# Minibinder mutations against a Thermus glycosyltransferase

The target is a glycosyltransferase family 1 protein from Thermus.

Target sequence: MRVLLVLEASGGGAGRHVADLASGLAQRGLEVHLAYSPLRLSEPFRSSLPRLRAAGVRLLEVPMRRKPHPSDLEALRTLLGYARREGPFHLVHGHSSKGGALARLLGLLLRVPVLYTPHGVVTLSPFLKPSERLLYGLAERLLAPLTSLAIAVSPWEAEALKALGYRRVEVVPNGVGVTPPSEEERQRAREALGLGPGERAVGFVGRLDLQKDPLLALEAFARLSEKLPEARLLVVGDGPLRKAVEERAQALGLSGKARLLGEREARPLLPALEALLLTSAYEGLPYVLLEAFAFEVPVVSAPTPGLGPWLKAEGLALVAESPEPEALAQALEGVLREPSLASKLAERGRAWSREWGLEGMVERTLRLYRFLQTSHRPSA

Starting binder sequence: DDEEDEDAIADFVLLARSGGKGVSDEEQDRIADKFLIYLINHPDDDDIDDYFYLYFKVMAARAQ

Predicted complex (target, then binder):
């Protein structure tokens, strides 16, 4: 089977997902071609390119921009020429908005099945104006008929896609391929972070932006620290709100308890945490959450639309009753003071991680590819 | 420059979270104007849509 993946936005979870998927499909004997944009190339994705080549993935650079741009016609022309030279392709799989749009147009021109994985349904953002929500909704509704199958990384994103007129939507969560840390790894992580034996670490891990809301995490921690002086907040990430977080931490008298560690890989630091704190205004299914599950780190979450109710229903996190700092602090205190609750959440997270791991993500996607081939055979 | 840009973002976001509590209308205007200047000068900022949403939300609230 010969497949073409199209990715514009290589940052964050989308880039990680596509790299893992492309590599995993190639290891299962598919001929995988990946078209990606060099214009917004994230460093983690760039670092994955040698691994992709070693797995036999065929790489093509196609300049693509996030917003509609005249170069979209040139990108489509490049993709079409490539597909005719290197084809026939059995399907095209578009990722994120631009890669997805180009993939749907390309699939129409090639007369092959098209899959679409949005990696975040933009109409779920609380920051979207009513006019923008209407415009993006219309664009999705126009592209839905060109889509053979949409893949959502979460059930609430699947429901959003169905509401936008996608007739076939399947849920394939992101997956991680990690094992629980040893006690030695845990101690090493704590020592690397300068955590004393009595210090109890809560982690915020993510970009310091309006979406992830590190200021809410800081306010919640301020309330917690009044009740639990040994608590520490580790802020892992960087972003435009870094200075606001620093200034607010100083104003709250937390400079010694809230530590901004900058952008780092989260995986080596997760073993040091007694809880992961999620305060996002909106989310798909973030990789740090899945890593926390695999590492048996209890999760405390704001009631983030979609994610919060799902976490609560699955028993995967302690979800605060409201997005207010007091409710988050109460949930954090509950996890930190009740070892049986913390253990139950961690065990449920680990069980979920074993069922929905990286290999499962690749195999579920491959099954959908095979389903489309039995339903929509390409020309010989 | 970069430090002024970071100040413009930080000051406005903190203003938005506090609802302007303890900040005079004149100082709120200054903070908002600096942020608007940042937005105009950085149209390619990855967060620009979120920033414009926040800006208009705050300015609408102040107009009431």
């Amino acid at each position: 089977m010969r497949v073409l993946l199209v990715l514009e936005a290589s940052g964050g979870g989308a880039g990680r997902h596509v790299a893992d998927l492309a590599s995993g499909l190639a290891q299962r004997g598919l001929e995988v071609h990946l078209a990606y944009s060099p214009l917004r190339l994230s460093e983690p994705f760039r670092s994955s390119l040698p691994r992709l080549r070693a797995a036999g993935v065929r790489l093509l650079e196609v300049p693509m921009r996030r917003k509609p741009h005249p170069s979209d016609l040139e990108a489509l022309r490049t993709l079409l020429g490539y597909a005719r030279r290197e084809g026939p392709f059995h399907l095209v799989h578009g990722h994120s908005s631009k890669g997805g749009a180009l993939a749907r147009l390309l699939g129409l021109l090639l007369r092959v099945p098209v899959l679409y994985t949005p990696h975040g349904v933009v109409t779920l953002s609380p920051f979207l104006k009513p006019s923008e929500r209407l415009l993006y909704g219309l664009a999705e509704r126009l592209l839905a008929p060109l889509t053979s199958l949409a893949i959502a990384v979460s059930p609430w994103e699947a429901e959003a896609l169905k509401a936008l007129g996608y007739r076939r939507v399947e849920v394939v969560p992101n997956g991680v391929g990690v094992t629980p840390p040893s006690e030695e790894e845990r101690q090493r992580a704590r020592e690397a972070l300068g955590l004393g034996p009595g210090e109890r670490a809560v982690g915020f891990v993510g970009r310091l932006d309006l979406q992830k809301d590190p200021l809410l995490a800081l306010e919640a921690f301020a309330r917690l620290s009044e009740k639990l002086p040994e608590a520490r907040l580790l802020v892992v990430g960087d972003g435009p709100l870094r200075k606001a977080v620093e200034e607010r931490a100083q104003a709250l008298g937390l400079s010694g308890k809230a530590r901004l560690l900058g952008e780092r890989e989260a995986r080596p630091l997760l073993p040091a945490l007694e809880a992961l704190l999620l305060t996002s205004a909106y989310e798909g299914l973030p990789y740090v959450l899945l890593e926390a599950f695999a590492f048996e780190v209890p999760v405390v979450s704001a009631p983030t639309p979609g994610l919060g109710p799902w976490l609560k229903a699955e028993g995967l996190a302690l979800v605060a009753e409201s997005p207010e700092p007091e409710a988050l602090a109460q949930a954090l205190e509950g996890v930190l003071r009740e070892p049986s609750l913390a253990s139950k959440l961690a065990e449920r997270g680990r069980a979920w991680s074993r069922e929905w791991g990286l290999e499962g993500m690749v195999e579920r996607t491959l099954r959908l590819y095979r389903f489309l081939q039995t339903s929509h055979r390409p020309s010989a | 420059d970069d430090e002024e840009d970071e100040d413009a973002i930080a000051d406005f976001v903190l203003l938005a979270r506090s609802g302007g509590k303890g900040v005079s209308d004149e100082e709120q205007d200054r903070i908002a104007d600096k942020f608007l200047i940042y937005l105009i000068n950085h149209p390619d900022d990855d967060d620009i849509d979120d920033y414009f949403y926040l800006y208009f939300k705050v300015m609408a609230a102040r107009a009431q």

All structures and binding effects here are computed predictions, not measurements.

## Helices 1 and 3 of the binder

Q: In trial 1, are A10M and I48N tolerated together without loss of predicted affinity?

A: No, predicted affinity falls, and the starting sequence remains the working design. Binder Ala10 in helix 1 rests against target Lys243 and Ala244, while binder Ile48 in helix 3 only grazes target Lys67. The variant has no reliable pose. Methionine may be too long for alanine's spot, but either mutation could be responsible.

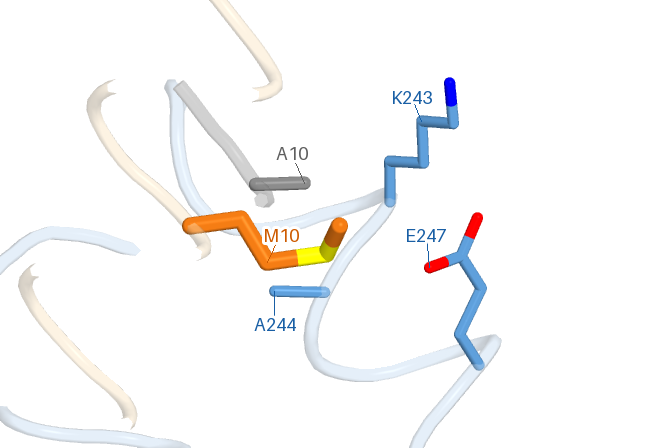
A10M beside target Lys243, Ala244 and Glu247, with the old side chain gray, the new one orange and target residues blue. Only one of the repeated predictions is pictured each time, with dashes for its possible hydrogen bonds; the text follows the consensus of the predictions, so the two can differ.

Q: In trial 2, is the pair D7I and Y51S neutral for predicted binding?

A: No, it is predicted to be detrimental. Binder Asp7 forms a salt bridge with target Lys243, though it also lies near the like-charged Glu247. Binder Tyr51 leans on target Leu210 and Pro240. The mutations remove a charge and an aromatic ring, and either loss could explain why no dependable pose emerges.

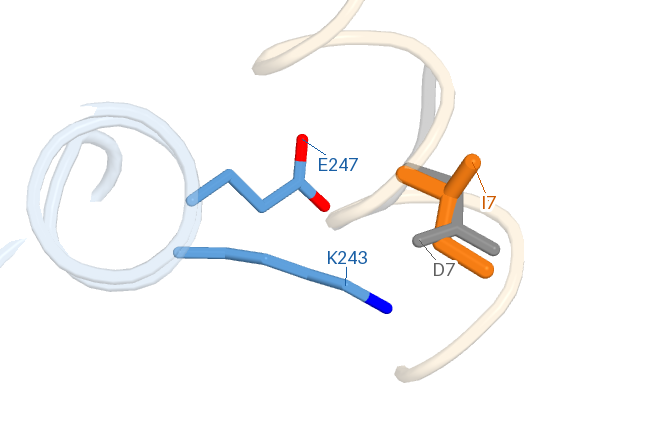
D7I laid onto the earlier design's pose, with target Lys243 and Glu247.

Q: In trial 3, is D50A harmful or helpful to the modelled complex?

A: Helpful, and it joins the working design. Binder Asp50 in helix 3 lies against target Phe127, a nonpolar neighbor for a carboxylate. Ala50 keeps that contact and adds target Leu210, while binder Asp46 gains a salt bridge with target Arg66. A small methyl group probably suits this spot because no charge has to be stripped of water.

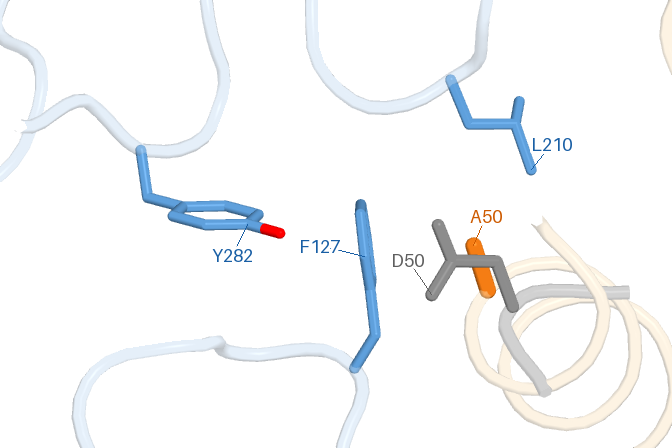
D50A with target Phe127, Leu210 and Tyr282.

Q: In trial 4, V13L: keep or toss, going by predicted binding?

A: Toss; predicted binding worsens sharply. Binder Val13 in helix 1 nestles against target Leu210 and Leu241, and with leucine the complex cannot be placed with confidence. Both side chains are hydrophobic, so the likely problem is shape: leucine reaches farther and branches at a different carbon.

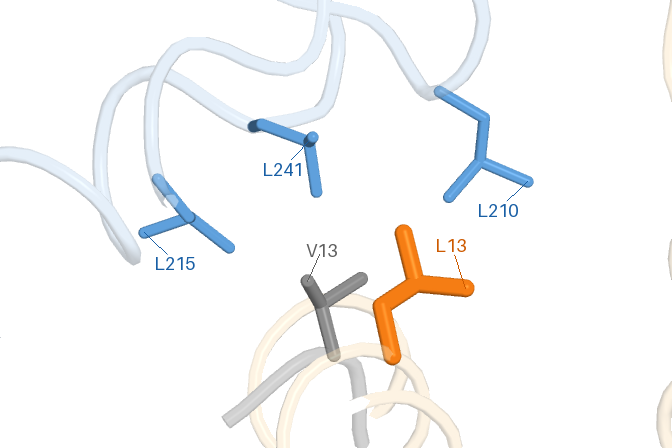
V13L with target Leu210, Leu215 and Leu241.

Q: In trial 5, would you expect Y51I to loosen the binder's hold on the target?

A: Yes, the predicted hold loosens greatly. In the working design, binder Tyr51 touches target Leu210, and the isoleucine variant yields no trustworthy pose. Being hydrophobic is apparently not enough here. A flat ring may cover the leucine in a way that a shorter, branched chain cannot.

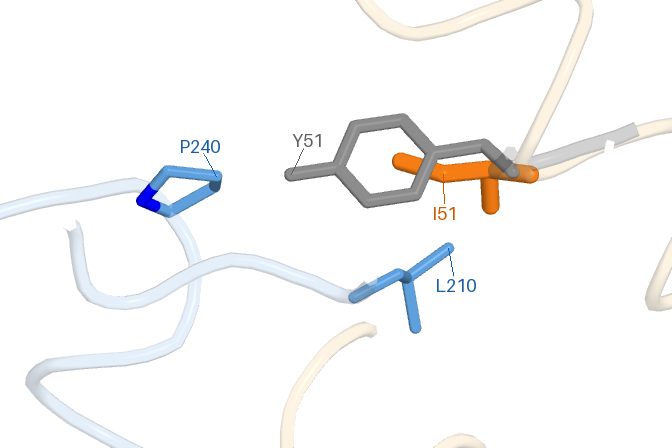
Y51I with target Leu210 and Pro240.

Q: In trial 6, is A50R tolerated without loss of predicted affinity?

A: No, the predicted loss is large. Binder Ala50 fits against target Phe127 and Leu210, and arginine leaves the pose uncertain. It brings both length and charge to a nonpolar spot, and either could be the obstacle.

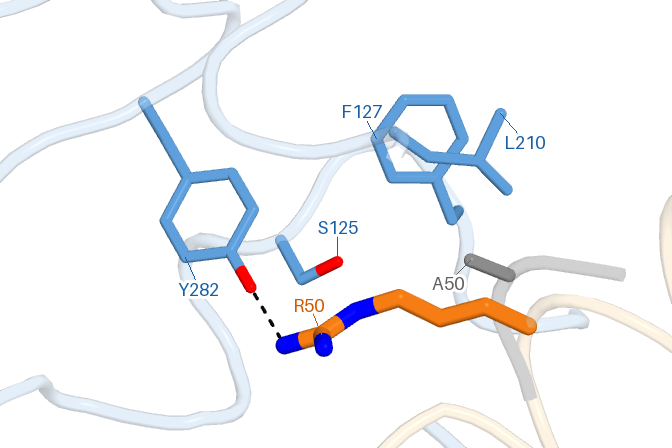
A50R with target Ser125, Phe127, Leu210 and Tyr282.

Q: In trial 7, are A10I and Y53W together a neutral change for predicted binding?

A: No, they are predicted to be detrimental. Binder Ile10 still meets target Lys243 and Ala244, and Trp53 in helix 3 meets target Phe127 as tyrosine does. Elsewhere, binder Leu14 loses touch with target Leu215, while binder Asp7 and Asp11 no longer sit near target Glu247, which should ease repulsion. The bulkier isoleucine may nudge helix 1 away, but its effect cannot be separated from the tryptophan's.

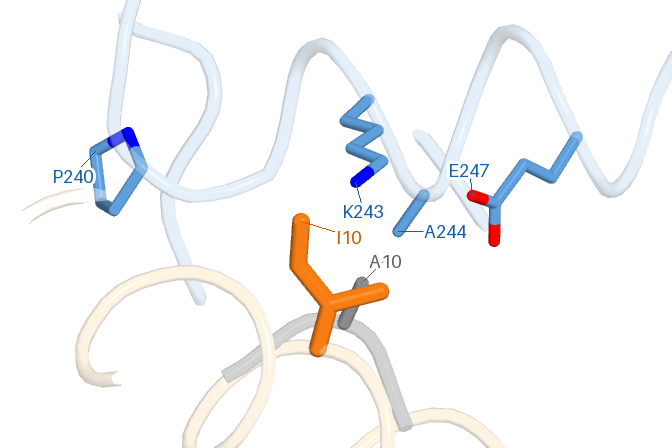
A10I with target Pro240, Lys243, Ala244 and Glu247.

## The loop before helix 3 and the nearby helical contacts

Q: In trial 8, are D47N and Y53W harmful or helpful to the modelled complex?

A: Very harmful. Binder Asp47, in the loop, makes a salt bridge with target Arg207, though it sits near target Asp209. Binder Tyr53 rests on target Phe127. No convincing pose remains after the mutations. Since Trp53 allows a pose in trial 7, suspicion falls on asparagine, which has aspartate's shape without its charge, although this pair does not prove it.

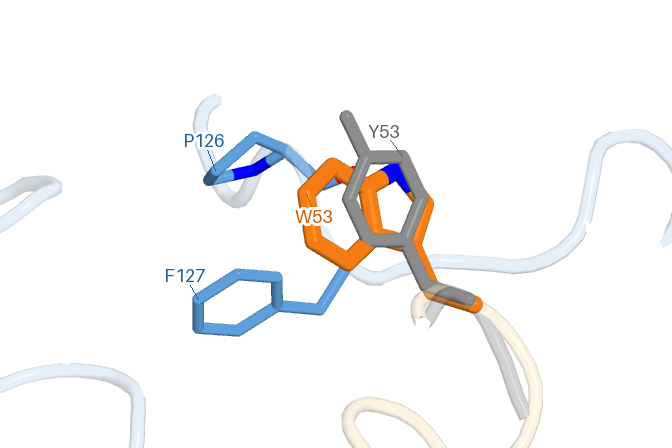
Y53W with target Pro126 and Phe127.

Q: In trial 9, D47V: keep or toss, going by predicted binding?

A: Toss; predicted binding is far weaker. Binder Val47 cannot form the salt bridge with target Arg207 and finds no lasting target contact, and the binder adopts a different pose. With trial 8, this suggests that the negative charge helps position the binder and outweighs any repulsion from target Asp209.

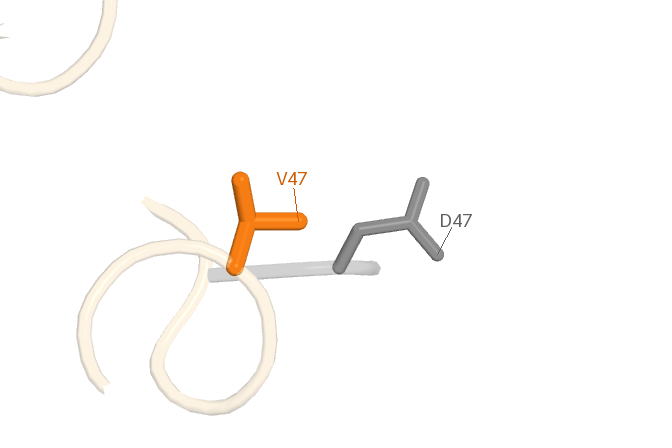
D47V with the old binder laid onto the new pose, where no target residue is close enough to be drawn.

Q: In trial 10, would you expect A50F to loosen the binder's hold?

A: Yes, the modelled hold is much looser. A ring might seem a good partner for target Phe127 and Leu210, the neighbors of binder Ala50, yet the variant settles into no reliable pose. Phenylalanine is uncharged and fares poorly just as arginine does, which points to a lack of room.

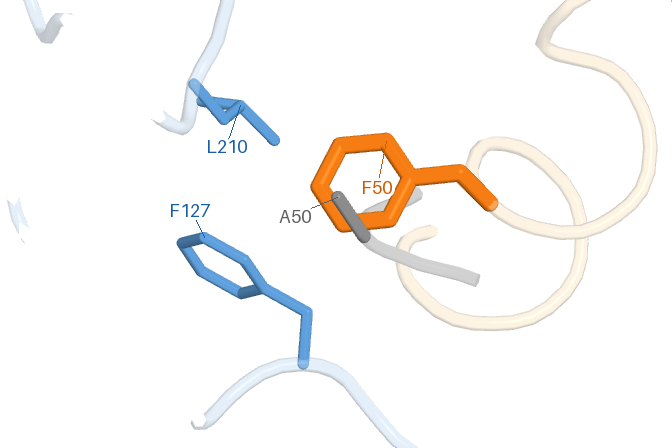
A50F with target Phe127 and Leu210.

Q: In trial 11, are A10R and L14D tolerated without loss of predicted affinity?

A: No, predicted affinity drops steeply. Binder Ala10 lies against target Lys243 and Ala244, and Leu14, one turn along helix 1, against target Leu215, Ala244 and Arg248. The variant's pose is unresolved. Arginine puts bulk and positive charge beside a lysine, while aspartate removes a broad hydrophobic contact. Either could do the damage.

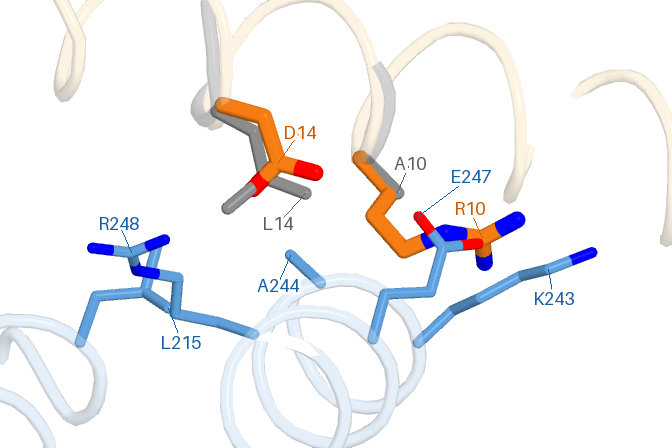
L14D and A10R laid onto the earlier design's pose, with target Leu215, Lys243, Ala244, Glu247 and Arg248.

Q: In trial 12, is L54D neutral as far as predicted binding goes?

A: No, it is predicted to be strongly detrimental. Binder Leu54 in helix 3 presses against target Leu210, and with aspartate no credible pose is found. A short, charged side chain probably gives up the hydrophobic contact while gaining nothing from a leucine neighbor.

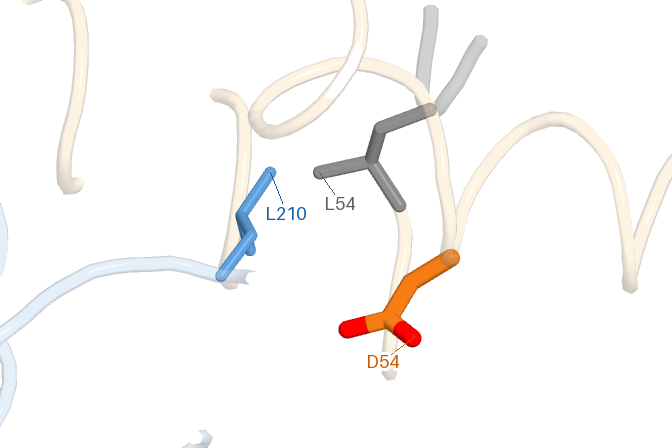
L54D laid onto the earlier design's pose, with target Leu210.

## The faces and edges of the two helices

Q: In trial 13, are R17Y and F56R harmful or helpful to the modelled complex?

A: Helpful, and both enter the working design. Binder Arg17 in helix 1 forms a salt bridge with target Asp213 and touches Leu215 and Leu216. Tyr17 hydrogen-bonds to Asp213 instead and keeps only Leu215 of those leucines. In helix 3, binder Phe56 has no consistent target contact, whereas Arg56 lies along target Lys129. Binder Val13 also loses its contact with target Leu210.

Tyrosine may suit a site that is part polar and part greasy. Still, these contacts do not clearly explain the gain, and neither mutation can take the credit alone.

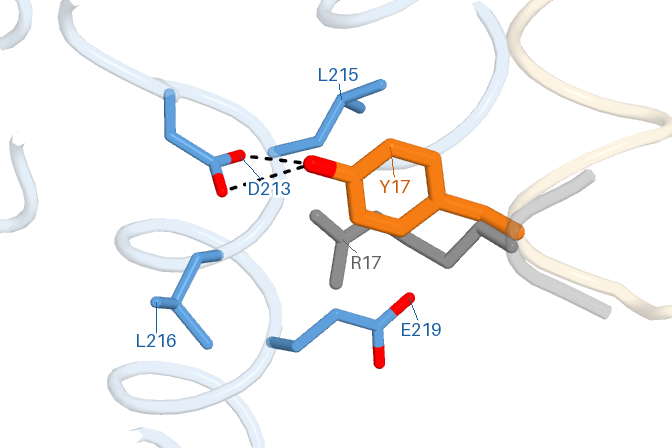
R17Y with target Asp213, Leu215, Leu216 and Glu219.

Q: In trial 14, A10S with Y51F: keep or toss, going by predicted binding?

A: Keep; predicted binding improves, and the working design takes both. Binder Ser10 retains alanine's contacts with target Lys243 and Ala244 and adds a hydrogen bond to Glu247. Binder Phe51 touches target Pro240 as well as Leu210, the contact Tyr51 has in the working design. Binder Asp47 now reaches Pro240 too. Serine adds a donor with little bulk, and phenylalanine keeps the ring while shedding a hydroxyl. Either or both may account for the gain.

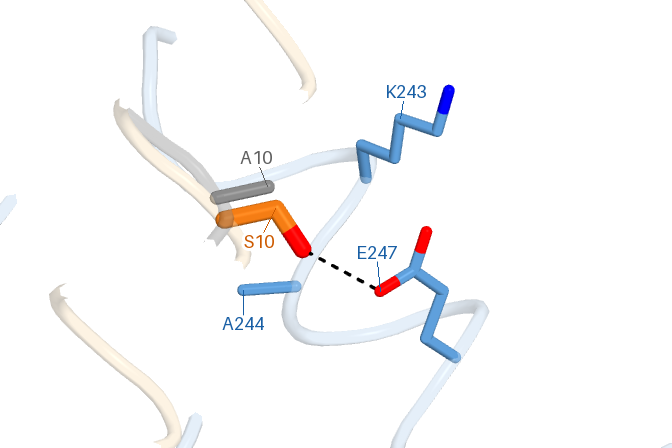
A10S with target Lys243, Ala244 and Glu247.

Q: In trial 15, would you expect S10H and A50L to loosen the binder's hold?

A: Yes, the predicted hold loosens a great deal. Binder Ser10 sits against target Lys243 and Ala244 and bonds to Glu247, while Ala50 adjoins target Phe127 and Leu210. With both enlarged, no pose can be trusted. Crowding would fit the earlier trials at both positions, though the blame cannot be divided.

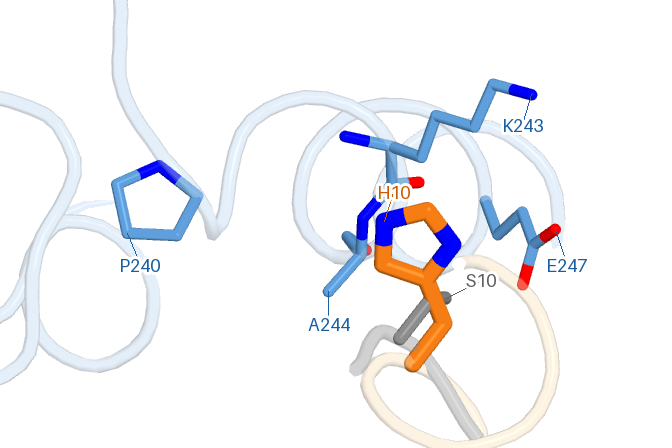
S10H with target Pro240, Lys243, Ala244 and Glu247.

Q: In trial 16, are E3A and L54E tolerated without loss of predicted affinity?

A: No, much predicted affinity is lost, and the pose becomes unreliable. Binder Glu3 in helix 1 only brushes target Lys243, whereas Leu54 sits against target Leu210. The glutamate at 54 is the likelier cause, since aspartate there is very damaging by itself, but E3A is not tested alone.

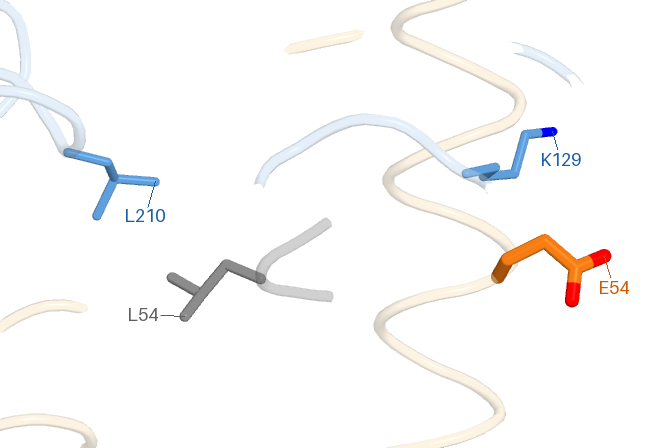
L54E laid onto the earlier design's pose, with target Lys129 and Leu210.

## The whole interface

The best design is the one from trial 14, carrying A10S, R17Y, D50A, Y51F and F56R. It is predicted to bind far better than the start, and its interface is modelled with confidence.

Final binder sequence: DDEEDEDAISDFVLLAYSGGKGVSDEEQDRIADKFLIYLINHPDDDDIDAFFYLYRKVMAARAQ

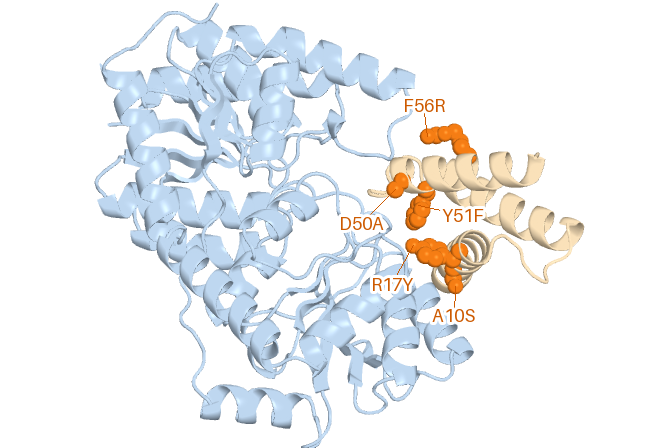
The final complex, with the target pale blue, the binder pale orange and side chains that differ from the start as orange spheres.

The predictions favor a closely fitted nonpolar center around target Leu210 and Phe127. Binder helix 3 supplies a small alanine at 50, an aromatic ring at 51 and leucine at 54, with Tyr53 against Phe127. In helix 1, Val13 meets target Leu241, and Leu14 covers target Leu215, Ala244 and Arg248. Position 10 appears to need a small side chain, with serine able to bond to target Glu247, although it is never changed alone.

Around that center, the predictions favor keeping binder Asp47 opposite target Arg207. The best design also pairs binder Glu6, Asp7 and Asp46 with target Arg242, Lys243 and Arg40, respectively. Binder Tyr17, by target Asp213, and Arg56, by target Lys129, are supported only as a pair.

The predictions argue against bulk at binder position 50 and probably 10, leucine at 13, losing the ring at 51, an acidic residue at 54 and removing the charge at 47.